# Designing a minibinder against dynein light chain roadblock

The target was dynein light chain roadblock from Scleractinia.

Target sequence: MAERATGEVKDVLKRIEDHENVVGVIIVDKDGQAIHSTLDAMETSYYIQHCSTLTAIARSTIRETDPTDDIQFFRIRTKKFEIMLAPERDYLLIVLQNIKTAGKFP

Starting binder sequence: SRRRYLLRLFRRGMAGGLEDAKEALREARRYVRRTQSPELVAAADRIVERAERSDAKQEVDILIALFGVVAVADERRRRQ

Predicted starting complex, target first:
Amino acid sequence: MAERATGEVKDVLKRIEDHENVVGVIIVDKDGQAIHSTLDAMETSYYIQHCSTLTAIARSTIRETDPTDDIQFFRIRTKKFEIMLAPERDYLLIVLQNIKTAGKFP
Amino acid sequence: SRRRYLLRLFRRGMAGGLEDAKEALREARRYVRRTQSPELVAAADRIVERAERSDAKQEVDILIALFGVVAVADERRRRQ
Repeated sequence: MAERATGEVKDVLKRIEDHENVVGVIIVDKDGQAIHSTLDAMETSYYIQHCSTLTAIARSTIRETDPTDDIQFFRIRTKKFEIMLAPERDYLLIVLQNIKTAGKFP
Repeated sequence: SRRRYLLRLFRRGMAGGLEDAKEALREARRYVRRTQSPELVAAADRIVERAERSDAKQEVDILIALFGVVAVADERRRRQ
């Protein structure tokens, strides 16, 4: 019998996924495996690889600045979208979100 | 049950504003402190600390999701 834990995690994650402008949600465990993803396998692998690397570099930078500190959350806004990264010891949560340009026309 | 209660807290927090989301996490932490799982309590404490420092509703909603993931992972370990 499948663990009810999987179903309840998906319920909580669905509320984030249903937020306007969210286009992707990925959860990565300590082994680099996607335990949840709203994206196809190719996109999932791409974002895990790069976001995990980015998080490690950001953490190193913060700890070099102050070794008693640690990164808790960060966002990267590009011209097209925003990446939000929330590390927690055994997990990394990645959220991809479009940038809303409501009311702006060329 | 524990899962149903936590889900209700999280649903209410995500549906509300910034302070509603923070309050949901505070209540969830208070609840899990009664479980005597040191690992879950430590994760809950870290997550709530991060939420208290945040001014962004979306960040706090993400932290709610993290709490859910950690709580489910902890329950699986205790059943195994």

All structures and effects on binding described here are computational predictions, not measurements.

## The binder's fourth helix and target Tyr91

The binder with A73R was predicted to match the starting design. Ala73, in the binder's fourth helix, rested against target Tyr91. Arginine kept that contact and added a hydrogen bond to the tyrosine, with no evident net benefit. The starting sequence remained the working design.

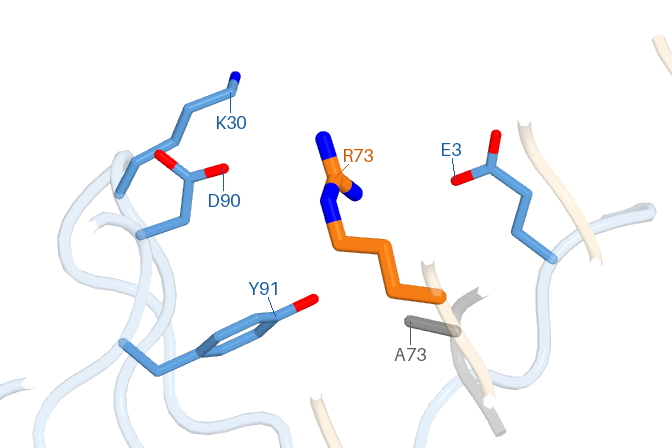
A73R near target Asp90 and Tyr91, with the old side chain in gray, the new one in orange and target residues in blue. In every panel, a dashed line is a polar contact in that particular model; the discussion ignores those that don't recur across predictions.

## The first helix and target Arg15

R11L was judged likely to benefit binding relative to the working design. Arg11, in the binder's first helix, had lain against target Arg15, bringing like charges together. Leucine fitted against Asp11, Val12 and Arg15 on the target's helix, and a backbone hydrogen bond to Arg15 appeared. The gain probably came from replacing repulsion with nonpolar contact, and the edit was carried forward.

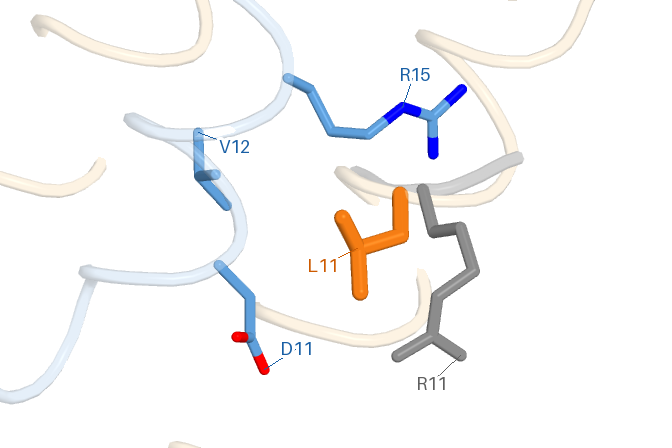
R11L beside target Asp11, Val12 and Arg15.

## Around target Glu88 and Arg75

Were the binder to take on R46K, the expected result would be a large loss of binding. Arg46, in the binder's third helix, formed a salt bridge with target Glu88, despite lying near the positive Arg89. The lysine variant could not be placed reliably on the target. Since lysine retains the charge, arginine's longer reach or broad hydrogen-bonding group may have mattered. Arg46 was kept.

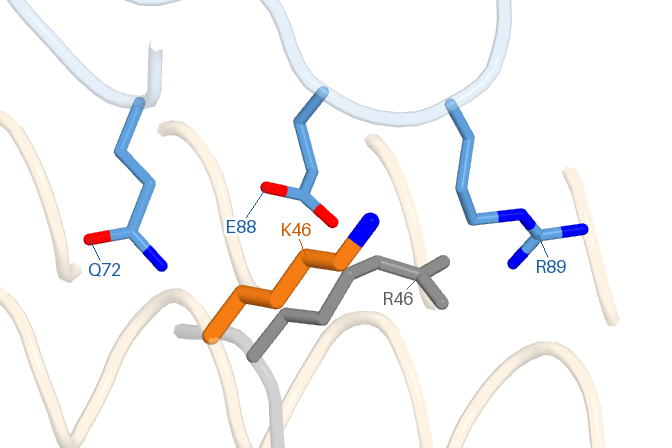
R46K with target Gln72, Glu88 and Arg89.

The A56N variant, modelled in complex with the target, appeared to be a stronger binder and became the working design. Position 56 lay in a binder loop, where alanine and asparagine alike only grazed target Arg75. Elsewhere, binder Arg46 gained contact with target Arg89. These contacts did not clearly explain the improvement, although asparagine often suits loop conformations.

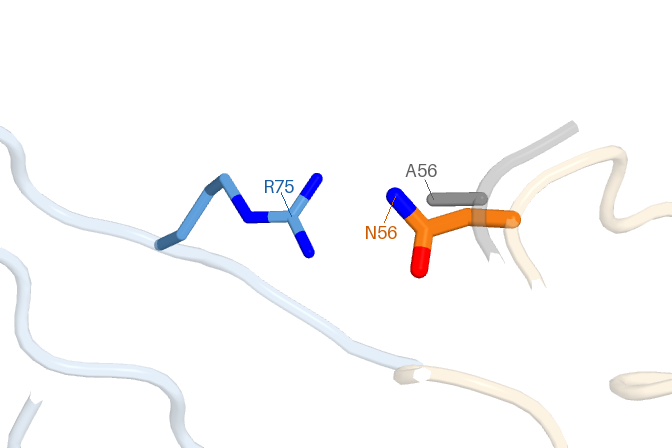
A56N near target Arg75.

## Target Tyr91 and Glu88

Predicted affinity fell sharply when A73R was tried on the working design that now carried R11L and A56N. Arginine touched target Tyr91, as alanine had, but made no hydrogen bond to it, and binder Arg76 lost contact with target Arg4. The bulkier side chain may have disturbed this end of the helix without any compensating bond. Ala73 stayed.

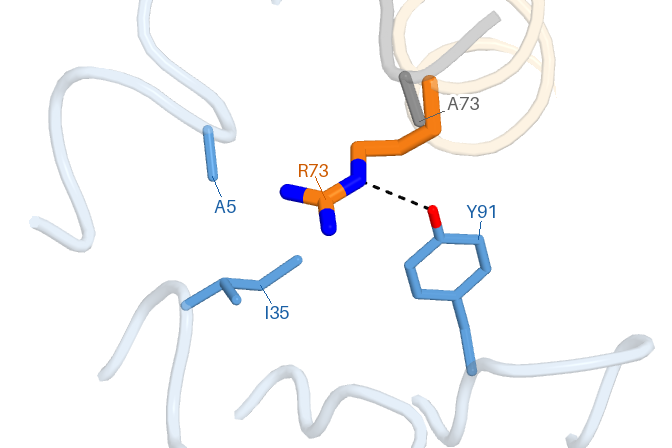
A73R with target Ala5, Ile35 and Tyr91.

The binder with A43D was predicted to underperform the working design by a wide margin. Ala43, in the binder's third helix, had only skimmed target Glu88, and with aspartate the arrangement of the complex became uncertain. A carboxylate here would plausibly repel Glu88 and compete with it for binder Arg46, a turn away. The edit was dropped.

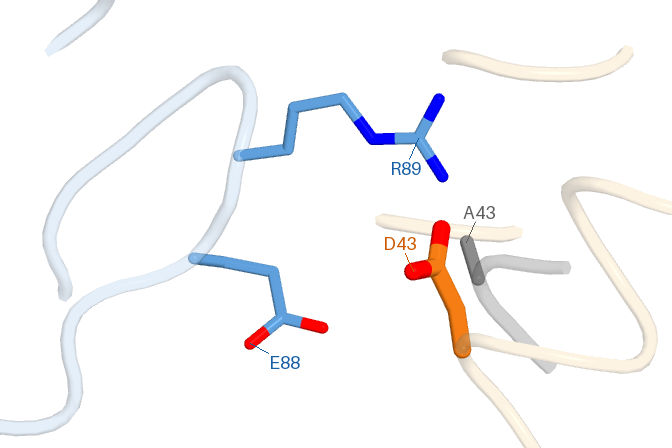
A43D beside target Glu88 and Arg89.

## Along the fourth helix

R76K appeared likely to be neutral for binding. Arg76, toward the end of the binder's fourth helix, lay against target Arg4, whereas lysine made only a glancing contact with target Ala5. The arginine's contact therefore seemed to contribute little, and the working design was unchanged.

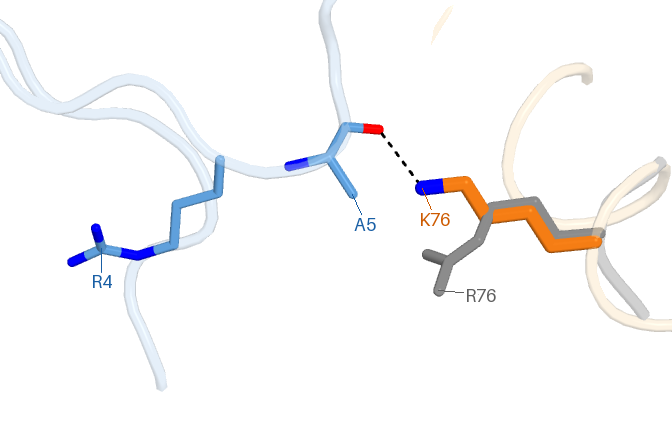
R76K near target Arg4 and Ala5.

Introducing E59G was expected to bring a severe loss of binding. Glu59, early in the same binder helix, leaned on Phe73 in a target loop, and the glycine variant had no dependable bound arrangement. Glycine removes the side chain that met the aromatic ring and also tends to destabilize helices, so either effect could have been responsible. Glu59 was retained.

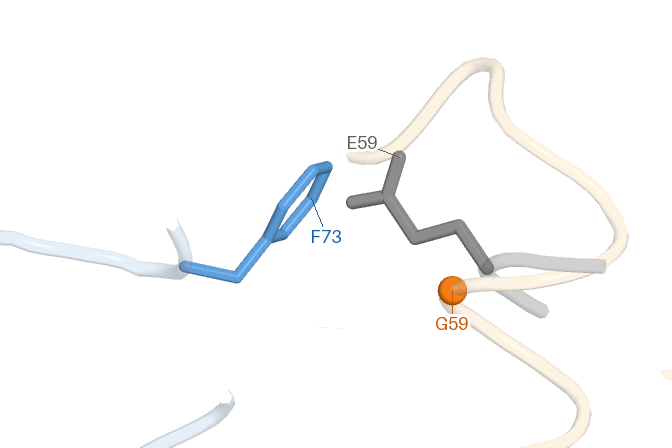
E59G next to target Phe73.

## The third helix against target Gln72 and Glu88

Modelled with the target, the R46Y variant seemed a far weaker binder and was set aside. Binder Arg46 had paired with target Glu88 while lying against Arg89, but with tyrosine no trustworthy complex emerged. Tyrosine cannot form the salt bridge. As lysine had also fared badly, the position appeared to need arginine's shape as well as its charge.

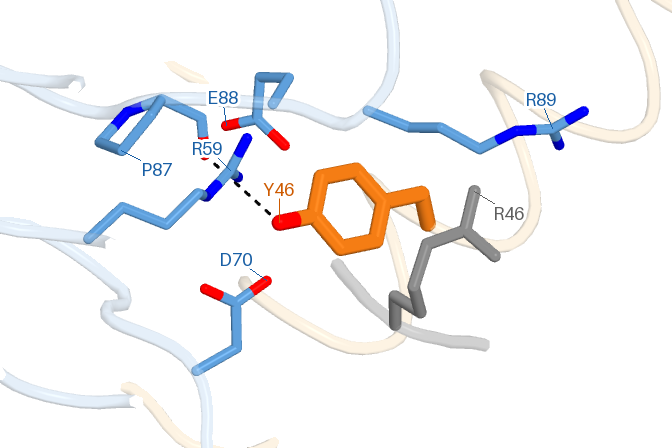
R46Y with target Pro87, Glu88 and Arg89.

Predicted affinity rose with R50A, which joined R11L and A56N in the working design. Arg50, in the binder's third helix, had touched target Gln72, hydrogen-bonded to the backbone of Gln72 and Pro87, and formed a salt bridge with Glu88. Alanine kept only the contact with the Gln72 residue itself. Elsewhere, however, binder Leu7 reached target Val9, binder Glu59 formed a salt bridge with target Arg75, and binder Arg76 met target Ala5. Removing the long side chain may have let the whole binder settle more closely, outweighing the lost polar bonds.

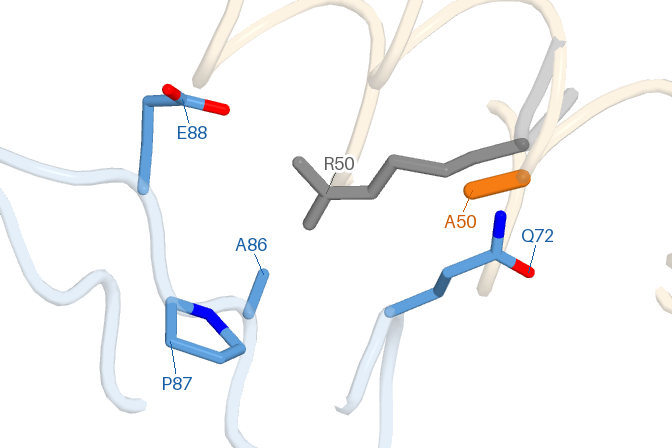
R50A among target Gln72, Ala86, Pro87 and Glu88.

## The fourth helix across the target's sheet and helix

With R50A in place, the binder with A73R was predicted to equal the working design, and the edit was not adopted. Arginine preserved alanine's contact with target Tyr91 and again hydrogen-bonded to it. That bond was present in both neutral A73R variants and absent from the weaker one, suggesting that it at best offset the cost of the larger side chain.

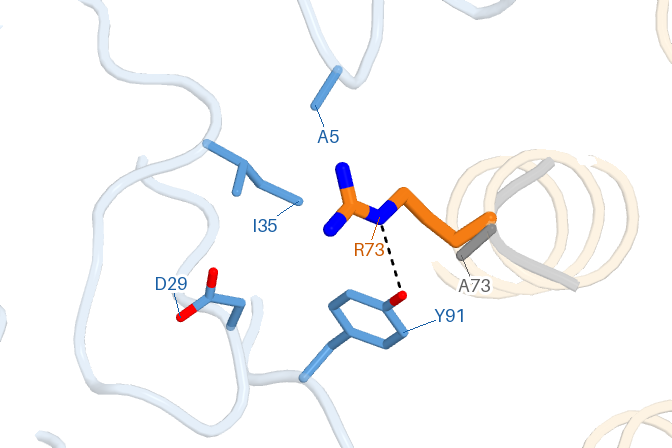
A73R with target Ala5, Asp29, Ile35 and Tyr91.

I62T was judged likely to be strongly detrimental to binding. Binder Ile62 sat in a hydrophobic patch formed by target Ile16, Phe73 and the strand residues Met84, Leu93 and Val95. Threonine reached only Phe73 and Leu93. Being smaller, it probably left the patch underfilled while placing a hydroxyl in nonpolar surroundings. Ile62 was kept.

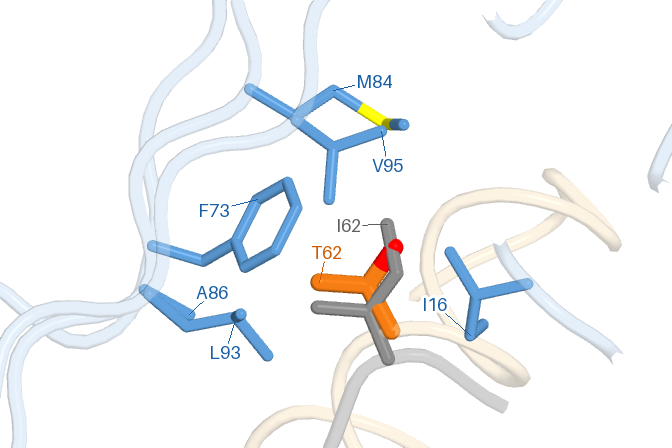
I62T amid target Ile16, Phe73, Met84, Leu93 and Val95.

Were the binder to carry R76E, no appreciable change in binding would be expected. Binder Arg76 by then touched target Ala5 and formed a salt bridge with Glu8. Glutamate lost both and merely brushed target Arg4. Tolerance of lysine and of a charge reversal suggested that this peripheral position mattered little, and the working design stood.

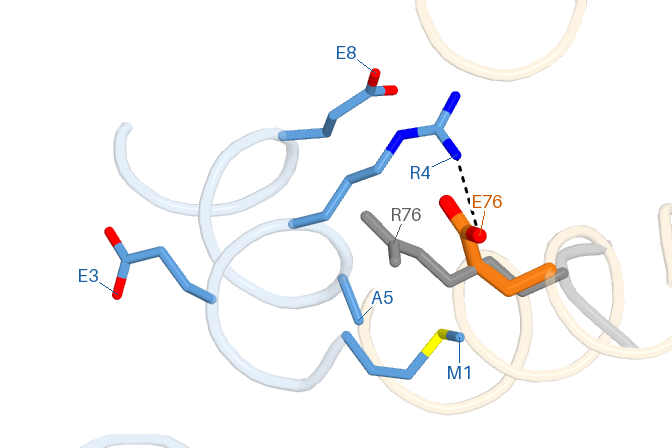
R76E near target Arg4, Ala5 and Glu8.

The modelled L66D variant appeared to bind far more weakly and was discarded. Binder Leu66, a helical turn from Ile62, rested on Ala86 and Glu88 in a target strand. With aspartate, the binder's position could not be predicted with confidence. The edit probably sacrificed nonpolar contact while partly burying a negative charge beside Glu88.

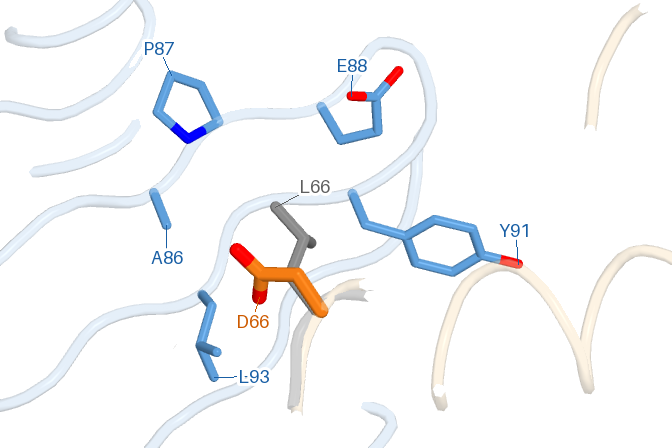
L66D, laid onto the earlier design's pose, with target Ala86, Glu88, Tyr91 and Leu93.

Predicted affinity stayed about the same with R79Q. At this position, near the binder's C-terminus, neither arginine nor glutamine made a lasting contact with the target, which was consistent with the lack of effect. The edit was not carried forward.

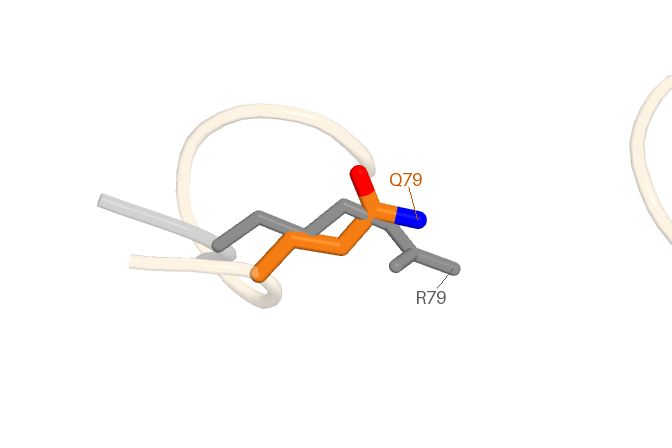
R79Q, with no target residue close enough to be drawn.

## The first helix and target Ile16

The binder with M14F was predicted to fall far short of the working design. Met14, in the binder's first helix, lay across target Val12, Arg15 and Ile16, and phenylalanine no longer reached Ile16. Binder Leu7 also lost target Val9, and binder Leu11 lost target Asp11 and Val12, although binder Val72 gained Val9. The rigid ring presumably pushed the helices apart where flexible methionine could adapt. Met14 was retained.

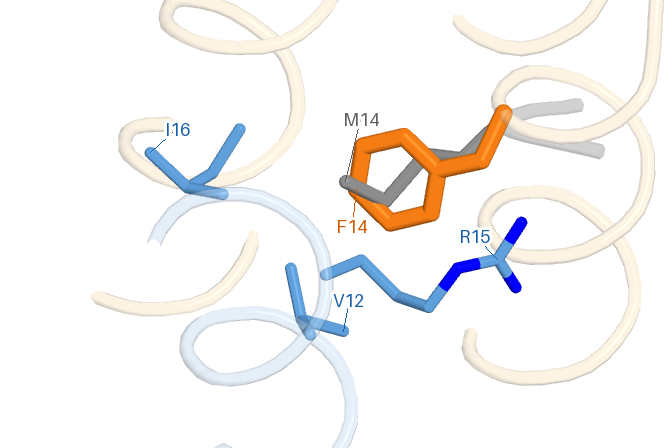
M14F against target Val12, Arg15 and Ile16.

## The resulting design and the target's preferences

The best design combined R11L, R50A and A56N. It was predicted to bind far better than the starting design, with a confidently modelled interface.

Final binder sequence: SRRRYLLRLFLRGMAGGLEDAKEALREARRYVRRTQSPELVAAADRIVEAAERSDNKQEVDILIALFGVVAVADERRRRQ

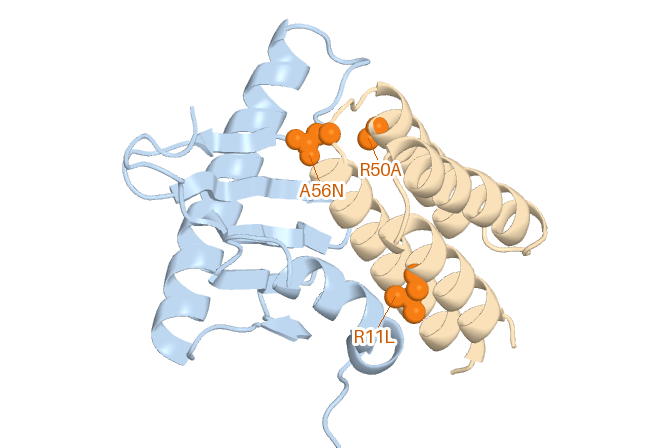
The whole final complex, with the target in pale blue, the binder in pale orange and side chains that differ from the start as orange spheres.

The predictions favored a largely nonpolar interface carried by the binder's first and fourth helices. Against the target's helix, they preferred leucine at binder position 11 and flexible methionine at 14. Against the sheet, they preferred sizeable aliphatic side chains, Ile62 and Leu66. Among the polar residues, they favored Arg46 opposite target Glu88, Glu59 beside target Phe73 and Arg75, and, for less clear reasons, Asn56 in the loop. Small alanine suited positions 43 and 50 and was sufficient at 73, while positions 76 and 79 tolerated the edits tried.

The predictions argued against a positive charge at binder position 11 facing target Arg15, acidic residues at 43 or 66 near target Glu88, and lysine or tyrosine at 46. They also disfavored an aromatic ring at 14, a long arginine at 50, glycine at 59 and a smaller, polar side chain at 62.